Edits to a minibinder against carbon monoxide dehydrogenase

The target was carbon monoxide dehydrogenase from Alphaproteobacteria, possibly a single domain of it.

Target sequence: MKIEGEFEVEAPRSEVWDRIRDPQVMGACIPGCEAVEQVDDMAYRANISVKVGPIKARFNLLVEVLEERPEHTILSRTSGEEGTRASVVTSDNVVRLCDTDSGGTRVDYAADVSVTGRLGKFGLGIFRKKADQLAAQFVENFRARLGVTA

Starting binder sequence: SPEFAAELREGARMLEEVEALKRAGRLEEARRRLDAALDDFFLGDEEEEESEEEIERRNREMSEEEDRLLAELARGFDEMLRELQ

The predicted pose of the binder on its target:
Amino acid sequence: MKIEGEFEVEAPRSEVWDRIRDPQVMGACIPGCEAVEQVDDMAYRANISVKVGPIKARFNLLVEVLEERPEHTILSRTSGEEGTRASVVTSDNVVRLCDTDSGGTRVDYAADVSVTGRLGKFGLGIFRKKADQLAAQFVENFRARLGVTA
Amino acid sequence: SPEFAAELREGARMLEEVEALKRAGRLEEARRRLDAALDDFFLGDEEEEESEEEIERRNREMSEEEDRLLAELARGFDEMLRELQ
């Protein structure tokens, strides 16, 4: 399942980079994120709860930075399991930053998400809608944090 | 549980409404109703935080029949999403 989008923020690319590379900031922007633990300089764990209809699922995720070009590109991989439903999630992620004409930053993101096991049986259409909802909430939260960086 | 069975019945009712609009050729209304039903039934807000133990207990209390019916309902919505694109 492919998820992609873009947004702009009124902040220089270096500031946006510092925020995206900070697991605590990223965790604070993700709805349902309950805990974030940095494993090392290039990896962190996160516990994320989501609700899909009457099912509430809790994932323990490992996020690994596979490659980065500072202030420009991050390639990462997310992997983990949902503990109560025996489901597996994996995602290959790309984030790219570009300057805007107004001195801000354009953020392009793409993720190739796979959900297998019991939760994977709900069908890709429902999960795509849920993922798009979560992405929109993340963008709103992220933009708000950058707008209040003073 | 009676609350869960009621939720499944309401979801089925929403899907039947979308199907009826589609059969009537009211495709844009069917698409809008489908999106509203998904928002209401699948994408709804969490009302309370739950502990890990509470989540596991609630999921265990779901019967095998209720779990199967939920999967069938989710498949029906997914098929309708594909048909009304």
């Amino acid at each position: 399942m492919k998820i992609e989008g873009e947004f702009e923020v009124e902040a220089p690319r270096s500031e946006v980079w510092d925020r995206i590379r900070d697991p605590q900031v990223m965790g604070a922007c993700i709805p349902g994120c309950e805990a974030v633990e940095q494993v090392d300089d290039m990896a962190y764990r996160a516990n994320i709860s989501v609700k899909v209809g009457p099912i509430k699922a809790r994932f323990n995720l490992l996020v690994e930075v596979l490659e980065e070009r500072p202030e420009h590109t991050i390639l990462s991989r997310t992997s983990g399991e949902e503990g109560t439903r025996a489901s597996v999630v994996t995602s290959d992620n790309v984030v790219r930053l570009c300057d805007t004409d107004s001195g801000g930053t354009r953020v392009d993101y793409a993720a190739d998400v796979s959900v297998t096991g019991r939760l994977g049986k709900f069908g890709l259409g429902i999960f795509r809608k849920k993922a798009d909802q979560l992405a929109a909430q993340f963008v709103e939260n992220f933009r708000a944090r950058l707008g209040v960086t003073a | 549980s009676p609350e869960f069975a009621a939720e499944l019945r309401e979801g089925a009712r929403m899907l039947e409404e979308v199907e009826a609009l589609k059969r009537a050729g009211r495709l844009e209304e069917a698409r809008r109703r489908l999106d509203a039903a998904l928002d209401d039934f699948f994408l709804g807000d969490e009302e309370e935080e739950e502990s890990e133990e509470e989540i596991e207990r609630r999921n265990r209390e779901m019967s095998e029949e209720e779990d199967r019916l939920l999967a069938e309902l989710a498949r029906g919505f997914d098929e309708m999403l594909r048909e009304l694109q």

All structures, and all gains or losses in binding, were computed rather than measured.

After L38I/D67E, predicted affinity was higher than for the starting design. In binder helix 2, the leucine had lain against target K129, whereas the isoleucine met I126. In helix 4, the longer glutamate kept the salt bridge to target R118 and added another to R85. Better hydrophobic contact and longer reach were both plausible contributors. This candidate became the parent, the best design so far and the base for further edits.

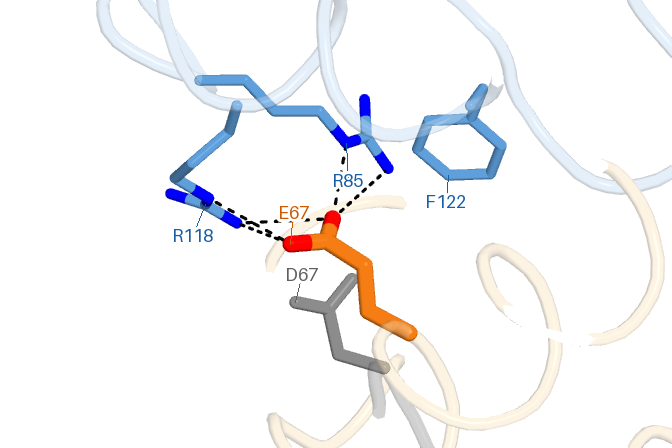
D67E near target R85, R118 and F122, with the old side chain gray, the new one orange and target residues blue. Only one of the repeated predictions is pictured each time, with dashes for its possible hydrogen bonds; some don't hold up in repeat predictions, and the text doesn't count them.

In the F42M variant, predicted recognition of the target was poorer. The methionine, in helix 2, still touched target V52 and I126 and added F127, but the backbone hydrogen bonding shifted from G53 to K51 and V52. A rigid ring probably held this pairing in register better than a flexible chain. The parent stayed.

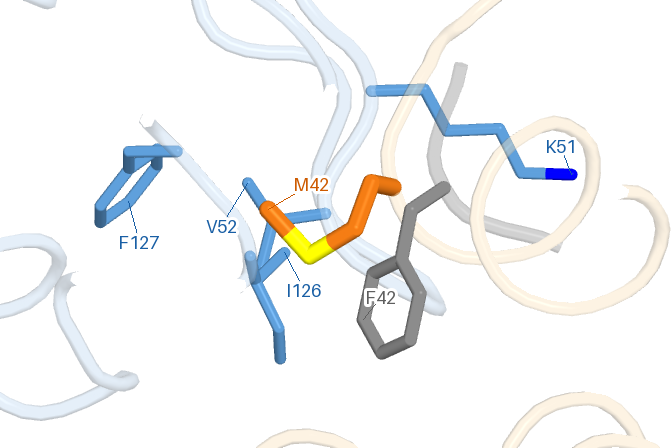
F42M near target K51, V52, I126 and F127, with the old binder laid onto the new pose.

L43Y/L81D sent predicted affinity far down and was dropped. The loop tyrosine stayed against target K129 and K130, trading a backbone hydrogen bond with Q133 for bonds to the backbone of I126 and K130. In helix 4, aspartate lost the leucine's contacts with target G125 and K129. It may have been too short and polar there, though ring bulk at 43 could also have hurt.

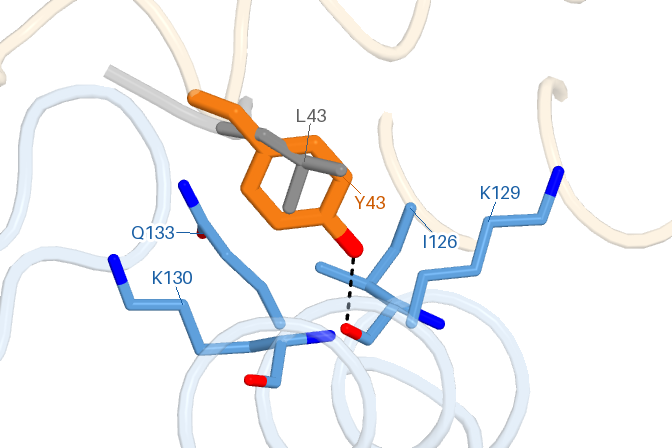
L43Y with target I126, K129, K130 and Q133.

After E47D/A74S, predicted affinity rose. Neither acid at loop position 47 made a steady target contact. In helix 4, the alanine had rested against target F122, and the serine hydrogen-bonded to the backbone of G123. A small hydroxyl satisfying exposed backbone was the likelier explanation, although the edits were not separated. Both were carried into the new parent.

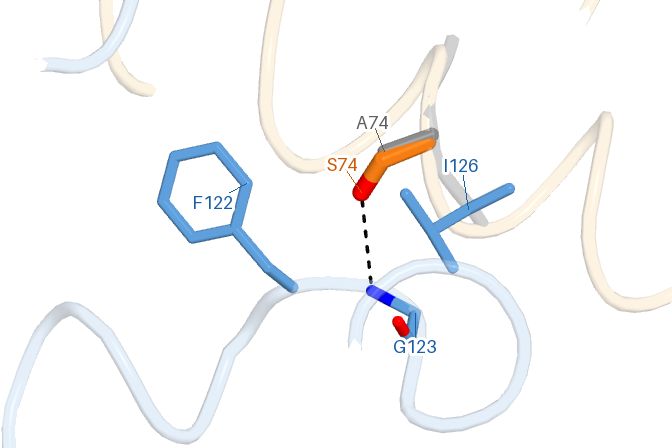
A74S with target F122, G123 and I126.

In the I38L/N59D variant, modelled recognition was weaker. Restoring leucine kept the contact with target K129 but lost I126. In helix 3, aspartate turned a hydrogen bond with target R85 into a salt bridge, which need not be a gain on a wet surface. Either edit could have been responsible, and neither was kept.

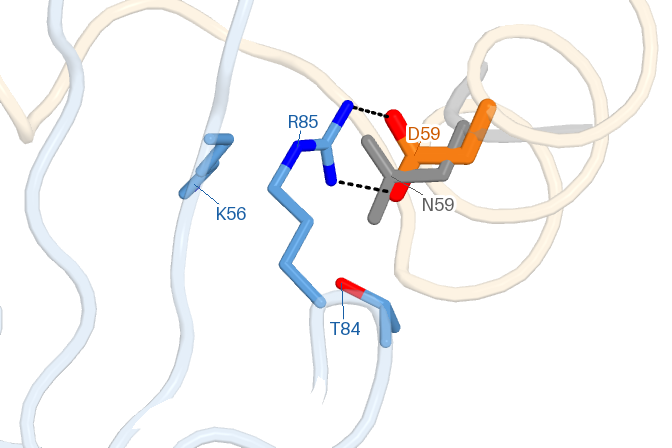
N59D with target K56, T84 and R85.

F41Q/E46Q left predicted affinity about level. Glutamine at 41 in helix 2 only grazed target G53 and P54, where the ring had leaned on P54. In the loop, Q46 still hydrogen-bonded to the target's K51 backbone, added that of S49, and replaced the K130 salt bridge with a hydrogen bond. Both the ring and the charge seemed dispensable, unless the effects cancelled. The parent was retained.

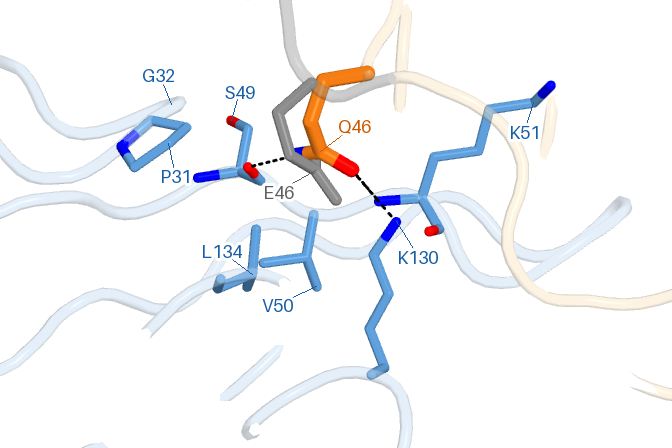
E46Q with target S49, V50, K51, K130 and L134.

After F42Y, predicted affinity was higher, and this became the parent. Tyrosine kept the contacts with target V52 and I126 and the backbone pairing with G53, while binder L70 lost touch with target I55. The ring was preserved, but no new contact explained the hydroxyl's benefit.

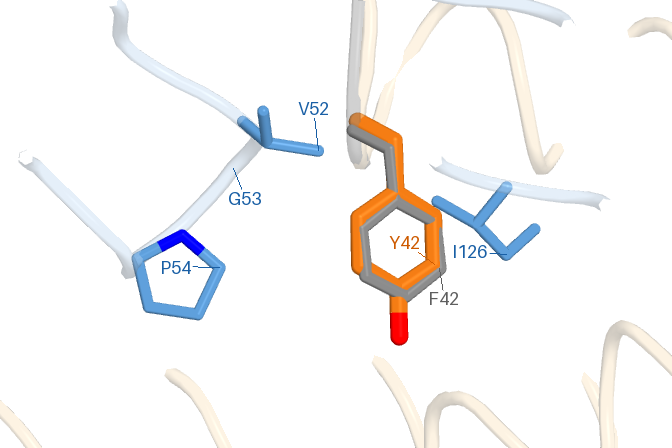
F42Y with target V52, G53, P54 and I126.

In the E50Y variant, predicted recognition was poorer. The loop glutamate had formed a salt bridge with target K56. Tyrosine spread across S49, K51 and K56, but the extra surface apparently did not repay the lost charge beside these lysines. It was set aside.

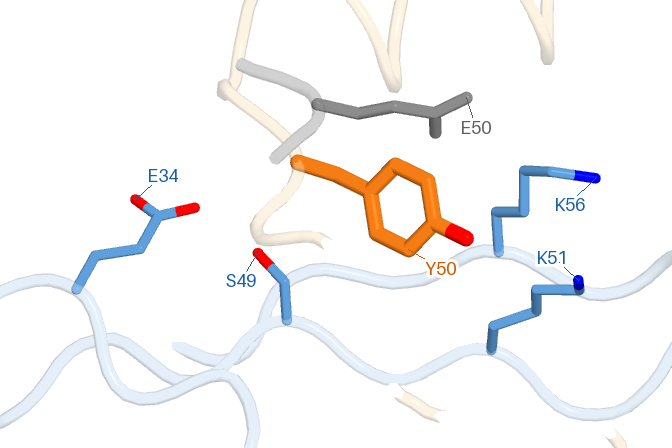
E50Y with target E34, S49, K51 and K56.

R75A drove predicted affinity far down and was discarded. From helix 4, the arginine had hydrogen-bonded to the backbone of target K121, whereas alanine made no steady contact. Binder A71 also lost target F122, S74 lost its bond to G123, and I38 lost I126. This suggested that the arginine helped seat the whole helix.

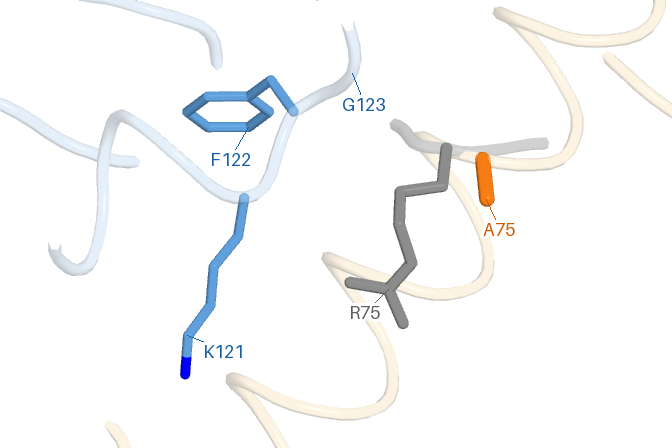
R75A with target K121, F122 and G123.

After F77Y, predicted affinity fell, so the parent stood. Both rings in helix 4 touched target I126, and farther away binder M62 lost target I55. The contacts offered little explanation, though a hydroxyl without a partner may have been costly in hydrophobic surroundings.

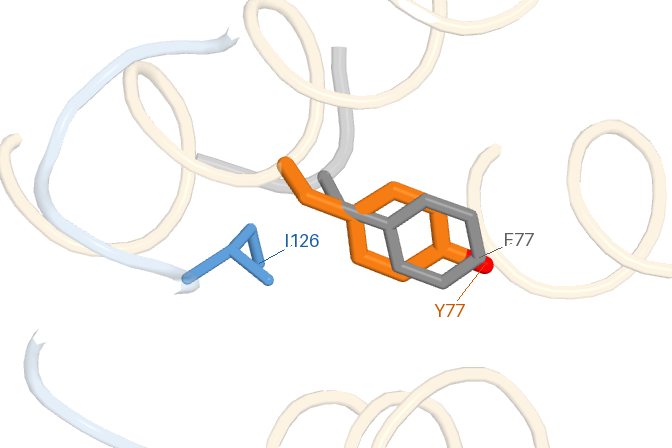
F77Y with target I126.

In the E7I/S74H variant, modelled recognition was much poorer. Isoleucine in helix 1 touched target P54 just as glutamate had. Histidine stayed against target F122 but lost the serine's bond to G123, and binder A71 came away from F122. I suspected crowding at 74, although E7I could not be excluded. Neither edit was kept.

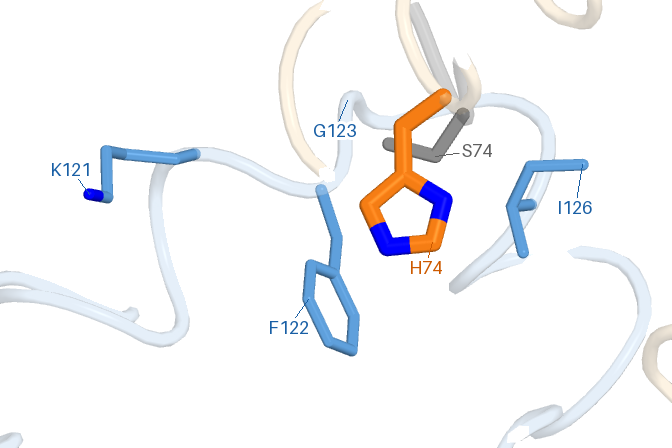
S74H with target K121, F122, G123 and I126.

L43E/E50W pushed predicted affinity far down and was also dropped. Glutamate at 43 left target K129 and K130 and merely brushed K51, despite its complementary charge. Tryptophan lay along target K51 and K56 without the salt bridge, and binder Y42 lost its backbone pairing with G53. The loop seemed to need leucine against the lysines' aliphatic stems, an acid at 50, or both.

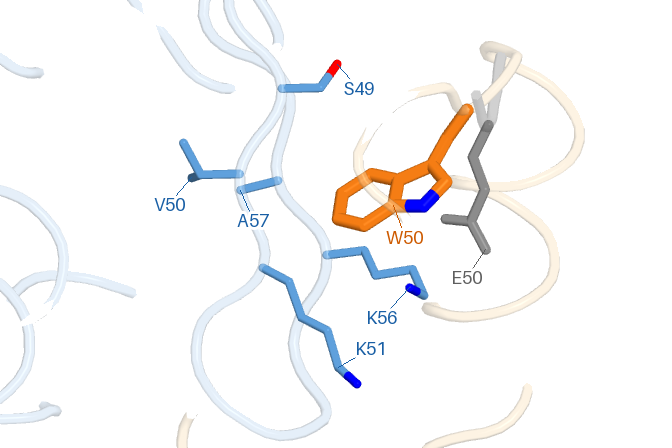
E50W with target S49, V50, K51, K56 and A57.

After R58M/L70W, predicted affinity was much lower, and the parent stayed. Methionine in helix 3 removed a like-charge approach to target K56 but gave up the arginine's hydrogen bond to the P54 backbone. Tryptophan in helix 4 touched target P54 and F122, as leucine had, while binder E7 and F41 both lost P54. The lost bond or the larger ring could have disturbed the fit around that proline.

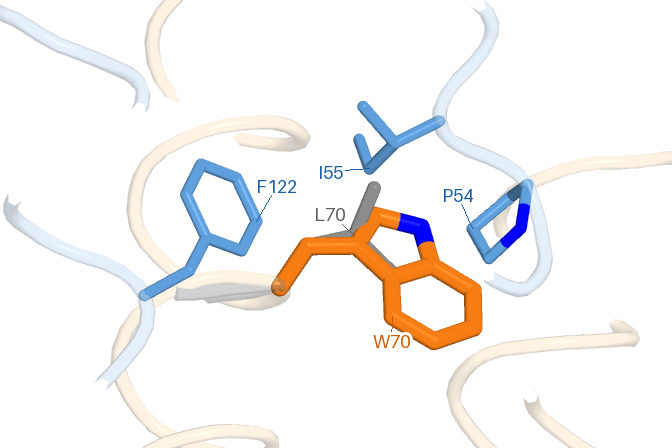
L70W with target P54, I55 and F122.

In the E46M/L81Q variant, predicted recognition was essentially intact. Methionine lost the salt bridge to target K130 but lay along S49, V50, K51 and K56. Glutamine kept the leucine's contact with target K129, which the shorter aspartate had not. Reach may have mattered more than polarity at 81. With no gain, the parent remained.

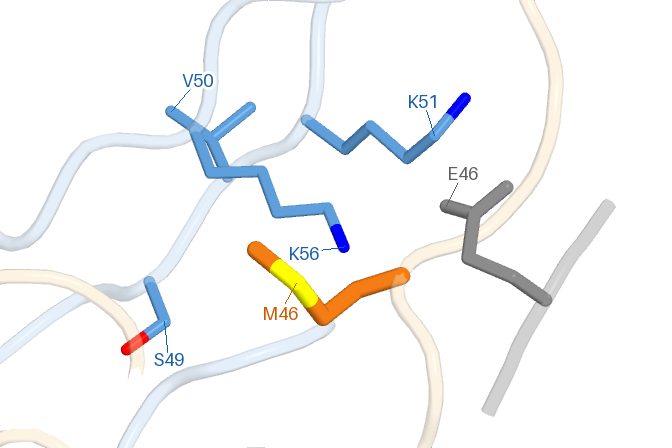
E46M near target S49, V50, K51 and K56, with the old binder laid onto the new pose.

N59Y/S74R took predicted affinity far down and was discarded. The asparagine had hydrogen-bonded to the backbone of target K56, and the serine to that of G123. The candidate could not be placed reliably, so its contacts were unknown. Large side chains at two close backbone approaches may simply not have fitted.

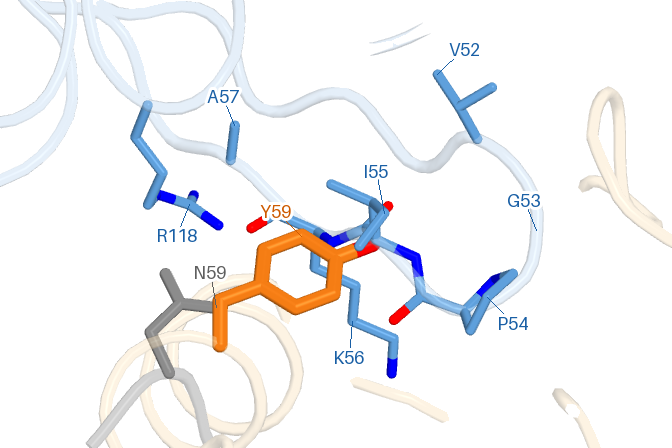
N59Y near target P54, I55, K56 and R118, with the variant laid onto the earlier design's pose.

After E46A, predicted affinity was far lower, and the edit was not kept. Alanine lost the salt bridge to target K130 and only skimmed S49, V50 and K51, while binder I38, A71 and S74 also lost contacts. Since glutamine and methionine had been tolerated, the missing side-chain volume was a likelier cause than the missing charge.

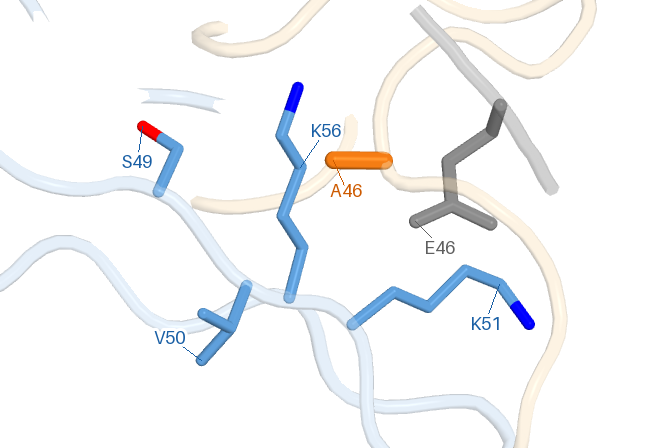
E46A near target S49, V50, K51 and K56, with the old binder laid onto the new pose.

In the E46D/E52D variant, modelled recognition was about the same. D46 kept contact with target K51 without bridging to K130, again suggesting that bridge was optional. In helix 3, D52 preserved the salt bridge to target R58 but came near the like-charged target E34. The parent stood.

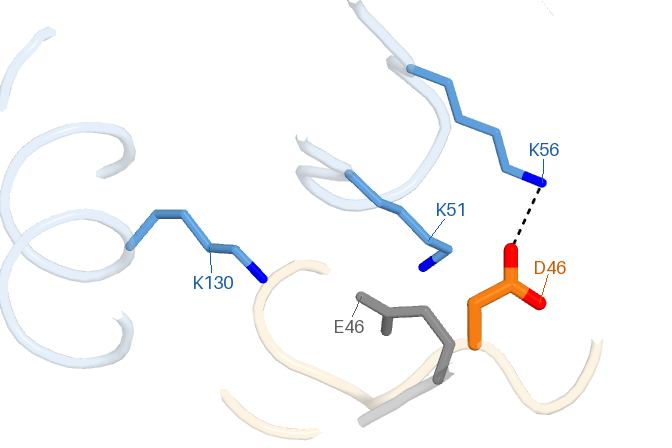
E46D with target K51, K56 and K130.

D35E left predicted affinity about unchanged and was not adopted. Neither acid at this helix 2 position held a steady target contact. Binder D47 gained a salt bridge to target K56, with no evident benefit.

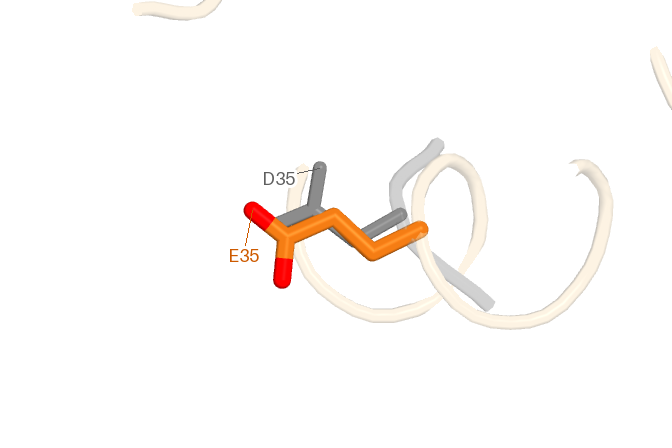
D35E, with no target residue close enough to be drawn.

The best design carried L38I/F42Y/E47D/D67E/A74S. It was predicted to bind far better than the start, with a confidently modelled interface.

Final binder sequence: SPEFAAELREGARMLEEVEALKRAGRLEEARRRLDAAIDDFYLGDEDEEESEEEIERRNREMSEEEERLLAELSRGFDEMLRELQ

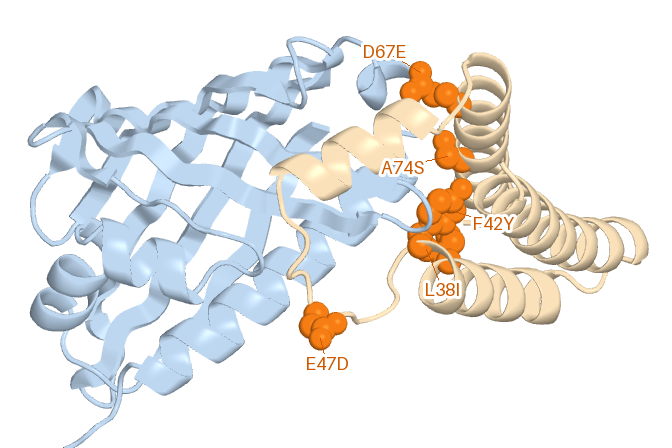
The final complex, with the target pale blue, the binder pale orange and side chains that differ from the start as orange spheres.

Against this target, the predictions favored hydrophobic cover over V52 to I55, F122 and I126, edged with hydrogen bonds to exposed backbone. On the binder, the clearest preferences were an aromatic ring at 42, best as tyrosine, phenylalanine at 77, arginine at 75 to reach the target's K121 backbone, an acid at 50 facing target K56, and something larger than alanine at 46, charged or not. On the weaker evidence of paired edits, they favored isoleucine at 38, leucine at 43 and 70, arginine at 58, asparagine at 59, glutamate at 67 facing target R118, a small serine at 74, and enough length at 81 to meet target K129.

The predictions argued against trimming binder positions 46 or 75 to alanine, putting methionine at 42 or tyrosine at 77, and placing rings at 50. Bulky replacements at 43, 59, 70 and 74, and acids at 43 and 81, appeared only in pairs that fared much worse. Although the target surface was rich in lysine and arginine, the predictions favored acids only where they preserved the close fit.